# Reshaping a minibinder against a UPF0033 domain protein

Our starting design was a minibinder of 65 residues, modelled with two helices lying against a UPF0033 domain-containing protein from Gammaproteobacteria.

The target: MIYEYDASSEKCPVPLVQLRLLLKKMSNADFCLLRISDQGSIKDIPKLLTKQGYHYKESWLEKNTLELFISKAPQPLSSNR

The starting binder: SAVVREVREIHPFMREQGRDHGWSRRETKRMFRESVAIIIAAAIADGASPQEIADARRVEEELLQ

Predicted starting complex, target first:
């Protein structure tokens, strides 16, 4: 499932706290497409994701909006083979 | 309860954020209060009981001391 959260009109700590709650609902098969524009959120959210072991891809949208495509765990691989 | 656990977890997280950003003690407390409000609103939407919400608010006040 892909959760979509457009936080581009929200300020710290709202996007950060909402994302934390959303990530706890996600399974390894789930993704989150997040949009943020608040400078504190842009600084803090990638740090949170990296620290907690999430994977994400950044895309800058028009002006100051950062889009993050987030997965809870690495892409599934047959790693035990 | 889940909501009380979330309030207890966000407290040290917001203090760490405050240290990383150089927030004043007042600003760090404000961010914690705002974070708890979000957690409580989400818990209400998820069907948390009035007692669970009251417990979460009591823990918030304890941690703000």
């Amino acid at each position: 499932m892909i959760y979509e959260y457009d936080a581009s009109s929200e300020k710290c700590p709202v996007p950060l706290v909402q994302l934390r709650l959303l990530l706890k609902k996600m399974s390894n098969a789930d993704f989150c497409l997040l949009r943020i524009s608040d400078q504190g959120s842009i600084k803090d959210i990638p740090k949170l994701l990296t620290k907690q072991g999430y994977h994400y891809k950044e895309s800058w949208l028009e002006k100051n909006t950062l889009e993050l495509f987030i997965s809870k765990a690495p892409q599934p691989l047959s790693s035990n083979r | 309860s889940a909501v009380v656990r979330e309030v207890r977890e966000i407290h040290p997280f917001m203090r760490e954020q405050g240290r990383d950003h150089g927030w004043s003690r007042r600003e760090t407390k404000r961010m914690f209060r705002e974070s708890v409000a979000i957690i409580i609103a989400a818990a209400i939407a998820d069907g948390a009981s009035p007692q669970e919400i009251a417990d979460a608010r009591r823990v918030e006040e304890e941690l703000l001391q």

Let's walk along the binder's first helix. Its Glu6 and Glu9 formed salt bridges with target Lys24, and Glu9 also reached target Arg20. Binder Ile10 and Phe13 rested against that arginine, with Phe13 extending to target Leu16 and Leu48. Farther along, binder Glu16 paired with target Lys51, while binder Gln17 and His21 hydrogen-bonded to target Asp44. The second helix covered the target's Cys12 and Pro13 loop and the adjoining helix, as far as Leu21.

All the structures and binding effects here were computed, not measured. Each design was made from the best one so far, which I'll call the parent, and mutations always refer to the binder.

## 1. p.Trp23Ile and p.Ile39Gly

For p.Trp23Ile with p.Ile39Gly, the predicted binding was greatly weakened relative to the parent. Binder Trp23, in a loop, had grazed target Cys12, and binder Ile39 had rested on target Leu21. The mutant could not be placed reliably, so its contacts were unknown. Glycine may have loosened the second helix, but either mutation could have been responsible.

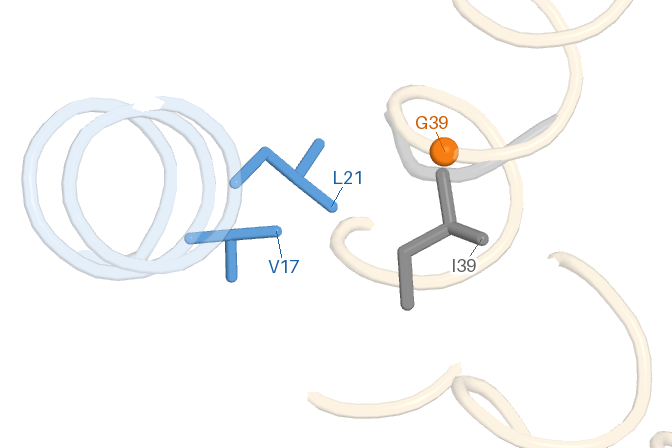
Here p.Ile39Gly is overlaid on the parent's pose near target Val17 and Leu21, with the old side chain gray, the new one orange and target residues blue. Here and below, any dashes link polar atoms that lie close in one sampled model; the text follows the consensus of the predictions, so the two can differ.

## 2. p.His21Phe

What p.His21Phe did, basically, was reduce predicted binding. Histidine had touched target Lys43 and hydrogen-bonded to target Asp44. Phenylalanine lay against target Asp44 and Lys47, but its ring could not donate that bond, and binder Gln17 lost its own bond to the aspartate. Those losses presumably outweighed new salt bridges elsewhere.

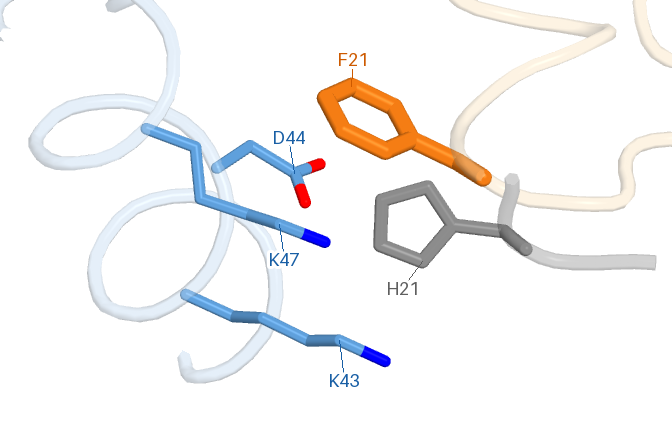
The p.His21Phe mutation is shown with target Lys43, Asp44 and Lys47.

## 3. p.Gln17Met

The p.Gln17Met change seemed to help predicted binding, and this design became the parent. Glutamine had touched target Leu16 and hydrogen-bonded to target Asp44; methionine simply leaned on the aspartate. Binder Ile10 moved from target Arg20 to Val17, and target Pro13 gained contact with binder Met14 while losing binder Glu34. Better nonpolar packing may have repaid the missing hydrogen bond.

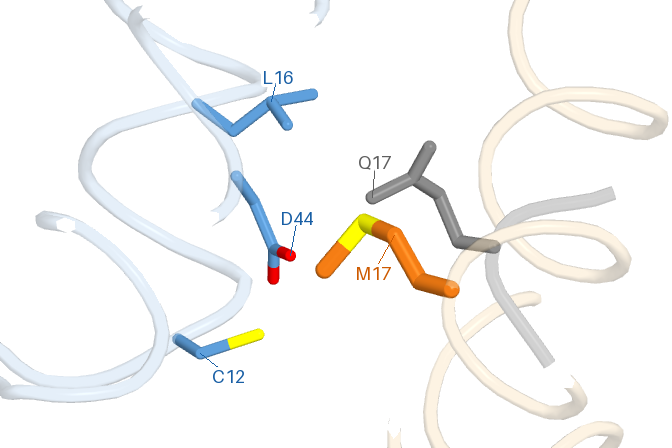
Target Cys12, Leu16 and Asp44 are drawn around p.Gln17Met.

## 4. p.Asp20Trp

In the model, p.Asp20Trp appeared to impair binding to the target. Aspartate, on the first helix, had formed a salt bridge with target Lys47. Tryptophan spread across target Lys47, Leu48 and Lys51, yet the broader contact apparently could not replace a negative charge beside the lysine.

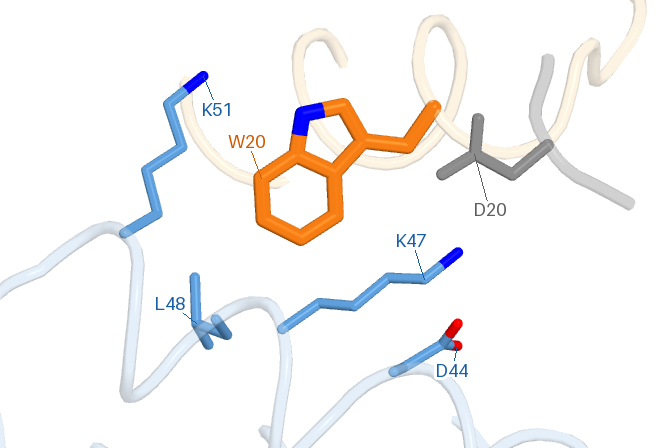
This view shows p.Asp20Trp with target Asp44, Lys47, Leu48 and Lys51.

## 5. p.Met14Ile

Putting p.Met14Ile in the binder was expected to raise affinity, and it was carried forward. Isoleucine sat against target Pro13, just as methionine had, and binder Met17 now reached that proline too. Perhaps the shorter, branched side chain let its neighbour settle more closely onto the target's loop.

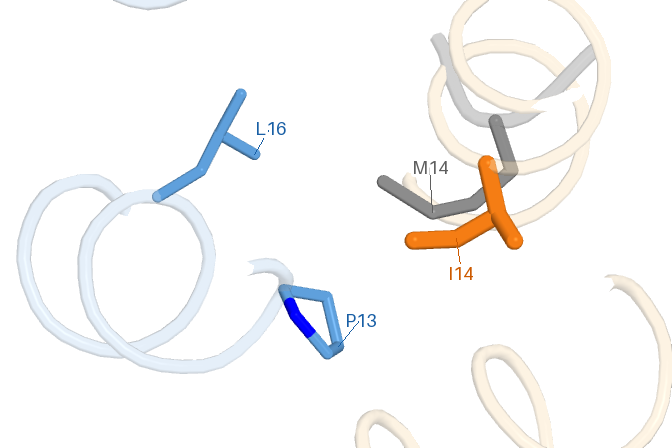
The p.Met14Ile site appears beside target Pro13 and Leu16.

## 6. p.Glu9Asn

For p.Glu9Asn, the computed binding was about unchanged, and the parent stayed. Glutamate had made salt bridges to target Arg20 and Lys24, whereas asparagine only brushed the arginine. So these bridges seemed to contribute little, possibly because binder Glu6 already engaged the same partners.

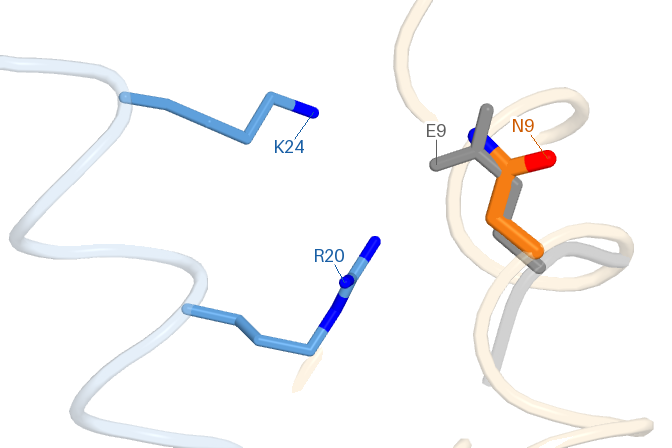
Target Arg20 and Lys24 are shown with p.Glu9Asn.

## 7. p.Glu6Leu

What p.Glu6Leu did was sharply reduce predicted binding. The parent's glutamate had paired with target Arg20 and Lys24; leucine offered only uncharged contact with target Leu21 and Lys24. Notice the contrast with binder position 9: the glutamates shared their partners, yet the charge at position 6 apparently mattered much more.

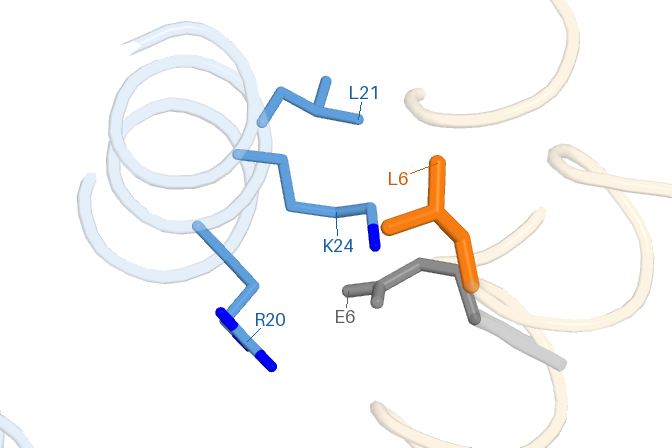
Here is p.Glu6Leu alongside target Arg20, Leu21 and Lys24.

## 8. p.Glu6Phe and p.Glu34Arg

Together, p.Glu6Phe and p.Glu34Arg seemed to hurt modelled binding badly. Phenylalanine lay across target Arg20, Leu21 and Lys24 without the glutamate's salt bridges. On the second helix, binder Glu34 had skimmed target Pro13 and Val14, and arginine skimmed only the valine. Extra packing by binder Phe13 and Ala42 did not rescue the design. The lost bridges were a plausible cause, though neither mutation was tested alone.

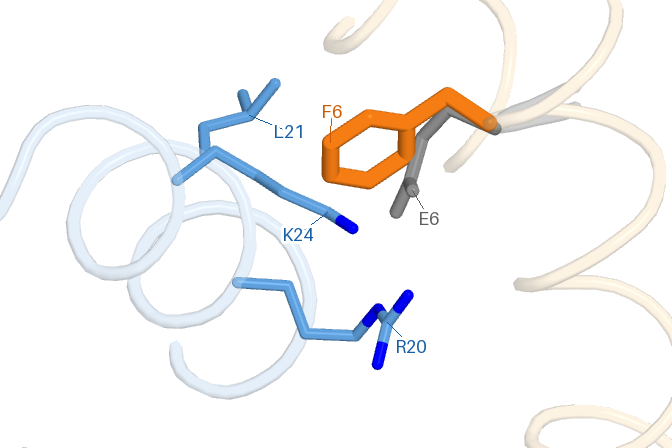
The close-up shows p.Glu6Phe with target Arg20, Leu21 and Lys24.

## 9. p.Phe13Thr and p.Ile39Val

The pair p.Phe13Thr and p.Ile39Val appeared to improve predicted binding, giving us a new parent. Binder Phe13 had rested on target Leu48, and binder Ile39 on target Val17. Their smaller replacements made only glancing contact, threonine with target Leu16 and Arg20, valine with target Val17 and Leu21. Meanwhile, binder Glu6 gained packing against target Leu21, and binder Ile10 against target Arg20. Less bulk may have let the helices seat better, but we can't credit either mutation separately.

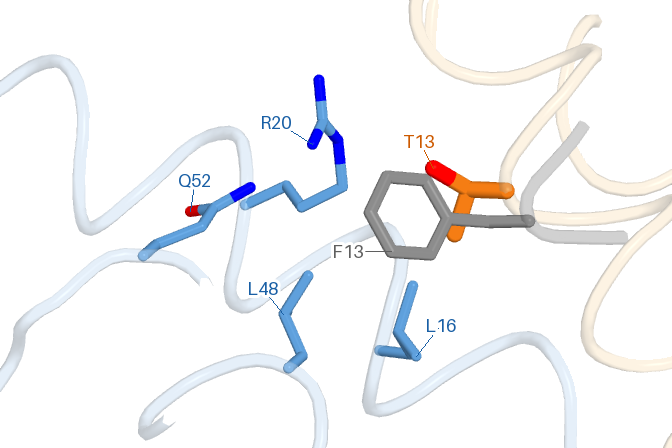
Target Leu16, Arg20, Leu48 and Gln52 accompany p.Phe13Thr.

## 10. p.Glu6Met

With p.Glu6Met, the binder was expected to lose affinity. Methionine kept the contact with target Leu21 and lay along target Lys24, but the salt bridges to target Arg20 and Lys24 were gone. A long, flexible side chain was apparently no substitute for a charged one.

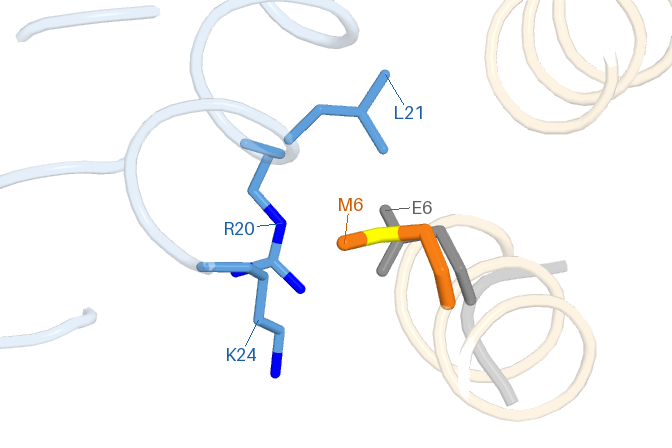
The p.Glu6Met mutation is drawn with target Arg20, Leu21 and Lys24.

## 11. p.Glu34Ile

For p.Glu34Ile, the prediction was essentially unchanged binding, so we kept the parent. Glutamate and isoleucine each rested against target Pro13. That suggested the proline ring needed only some side-chain carbon to lean on, which either residue could supply.

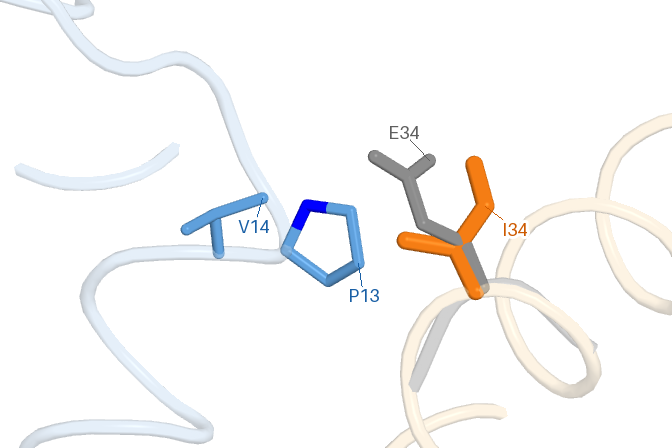
Here p.Glu34Ile appears with target Pro13 and Val14.

## 12. p.Asp20Leu

Basically, p.Asp20Leu reduced computed binding. Aspartate had made a salt bridge to target Lys47 and a backbone hydrogen bond with target Lys43, although it sat near the like charge of target Asp44. Leucine removed that possible repulsion but found no lasting contact. As with tryptophan, giving up the acid seemed to cost more than it returned.

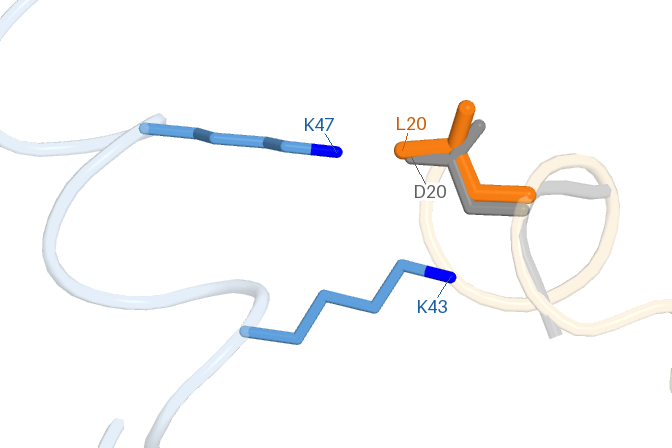
Target Lys43 and Lys47 are drawn beside p.Asp20Leu.

## 13. p.Ala42Tyr

The p.Ala42Tyr change seemed to hurt predicted binding. Alanine, on the second helix, had scarcely reached target Leu21. Tyrosine pressed against target Gln18 and Leu21 and hydrogen-bonded to the glutamine. Those contacts looked favorable, so they did not explain the result.

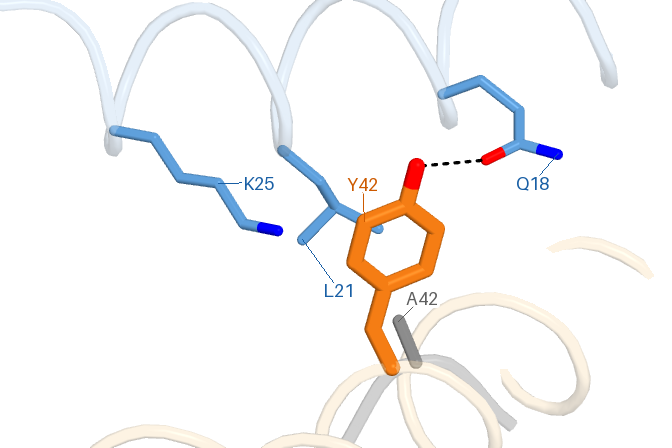
This view shows p.Ala42Tyr with target Gln18, Leu21 and Lys25.

## 14. p.Glu9Phe and p.Ile14Tyr

Combining p.Glu9Phe with p.Ile14Tyr appeared to impair modelled binding severely. Phenylalanine lost the glutamate's salt bridges and found no stable partner. Binder Ile14 had by now only brushed target Pro13, whereas tyrosine hydrogen-bonded to target Arg20. The whole binder shifted: its His21, Trp23 and Phe32 gained contacts on the target's Cys12 and Pro13 loop, while its Glu6 let go of target Arg20, Leu21 and Lys24. Since position 9 had tolerated asparagine, the bulky tyrosine was a reasonable suspect, though an unproven one.

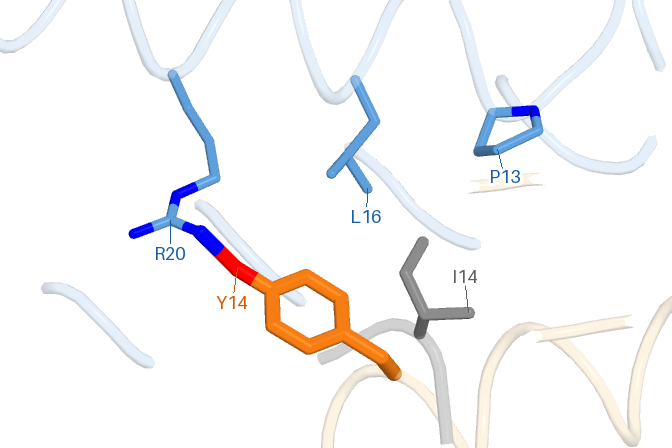
The p.Ile14Tyr site is shown with target Pro13, Leu16 and Arg20.

## 15. p.His21Asn and p.Val39Phe

Introducing p.His21Asn and p.Val39Phe was expected to lower affinity greatly. Asparagine preserved the hydrogen bond to target Asp44 but lost histidine's packing against target Gly40, Lys43 and Asp44. Phenylalanine pressed on target Val17 and Leu21, which valine had merely grazed. The first helix felt this design too: binder Glu6 moved its packing from target Leu21 to Lys24, binder Glu9 lost its bridge to that lysine, and binder Ile10 left target Val17. Lost histidine packing, crowding by phenylalanine, or both could have been at work.

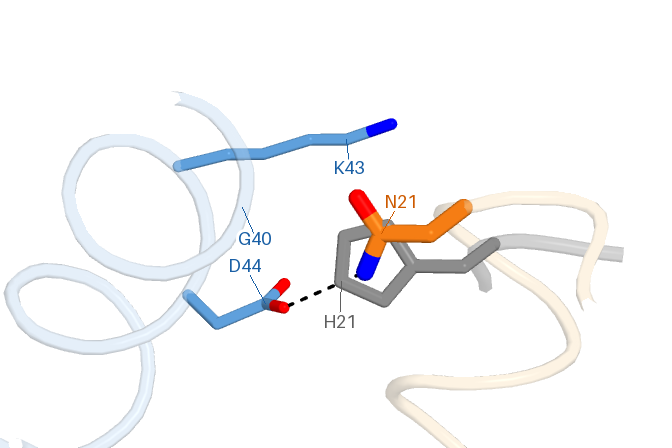
Target Gly40, Lys43 and Asp44 appear around p.His21Asn.

## 16. p.Glu6Thr

For p.Glu6Thr, predicted binding was weakened relative to the parent. Threonine touched target Lys24 but made no salt bridges. Binder Thr13 picked up a hydrogen bond to target Arg20, while binder Ile10 lost target Val17. A short, neutral polar group apparently could not do the glutamate's job.

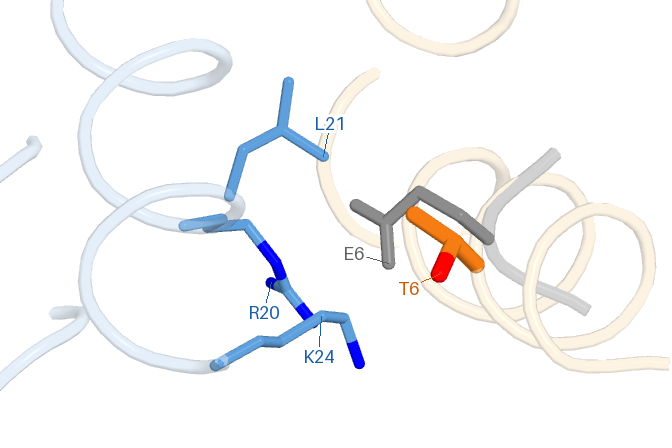
Here p.Glu6Thr is drawn with target Arg20, Leu21 and Lys24.

## 17. p.Glu6Tyr

What p.Glu6Tyr did, in the model, was reduce binding. Tyrosine lay against target Leu21 and Lys24, much as leucine and methionine had. Every replacement at this position gave up the charge pairing with target Arg20 and Lys24, the simplest explanation for their shared decline.

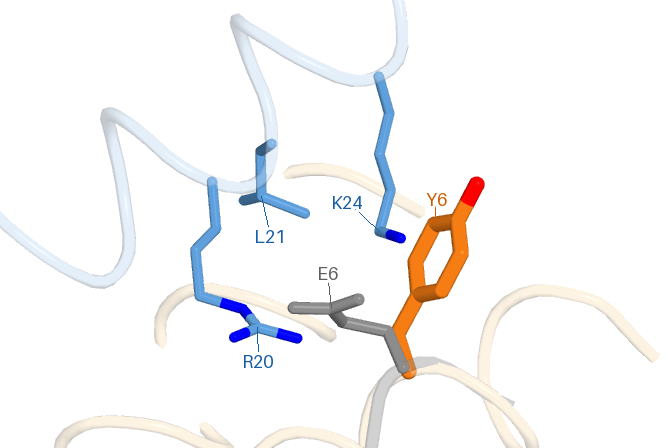
Target Arg20, Leu21 and Lys24 are shown beside p.Glu6Tyr.

## 18. p.Glu9Asp and p.Met31Ile

The p.Glu9Asp and p.Met31Ile changes seemed to do next to nothing to predicted binding, and were not kept. The shorter aspartate retained the charge but lost the bridges to target Arg20 and Lys24, only skimming the arginine. Isoleucine took over methionine's contact with target Pro13. Both were probably tolerated, although opposing effects could have cancelled.

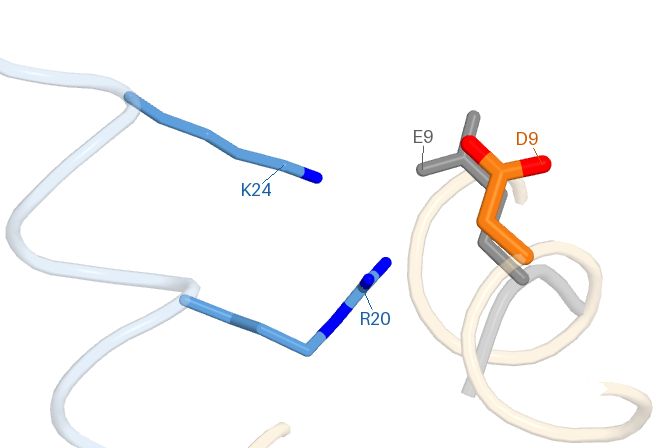
The close-up shows p.Glu9Asp with target Arg20 and Lys24.

## The resulting binder and what the target wants

So the best was design 9, which carried p.Phe13Thr, p.Met14Ile, p.Gln17Met and p.Ile39Val. It was predicted to bind far better than the starting design, through a confidently modelled interface.

Its sequence: SAVVREVREIHPTIREMGRDHGWSRRETKRMFRESVAIVIAAAIADGASPQEIADARRVEEELLQ

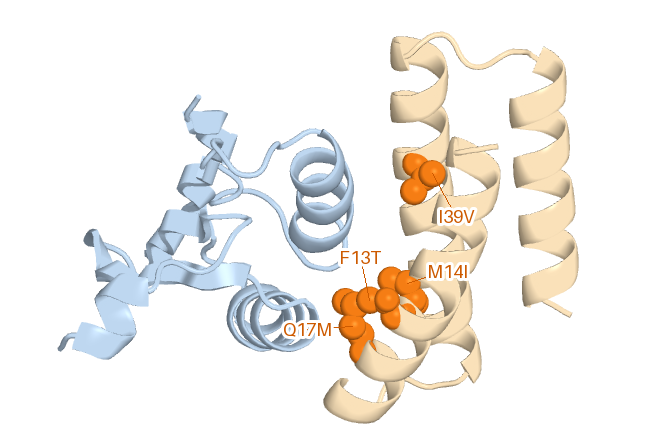
The whole final complex is shown with the target pale blue, the binder pale orange and the side chains that differ from the start as orange spheres.

What should you take away? The predictions favored well-placed acids on the binder's first helix: above all Glu6, facing target Arg20 and Lys24, and also Asp20, facing target Lys47. They preferred histidine at binder position 21, where it combined packing with a hydrogen bond to target Asp44. Binder Glu9 was replaceable by asparagine despite its salt bridges, and binder Glu34 by isoleucine.

Between those polar anchors, the predictions favored medium-sized nonpolar side chains, with binder Met17 against target Pro13 and Leu16, and binder Ile14 nearby. Binder Ile10, Trp23, Met31 and Ile38 added to the packing, and binder Glu16 paired with target Lys51, though none of these was tested alone. Smaller residues at binder positions 13 and 39 were favored as a pair.

Finally, the predictions argued against trading the acids at binder positions 6 and 20 for neutral side chains, and against tyrosine at position 42. Less certainly, because they came with other mutations, they disfavored tyrosine at 14 and glycine or phenylalanine at 39. On this target, they favored matched charges and a modest, close fit over added bulk.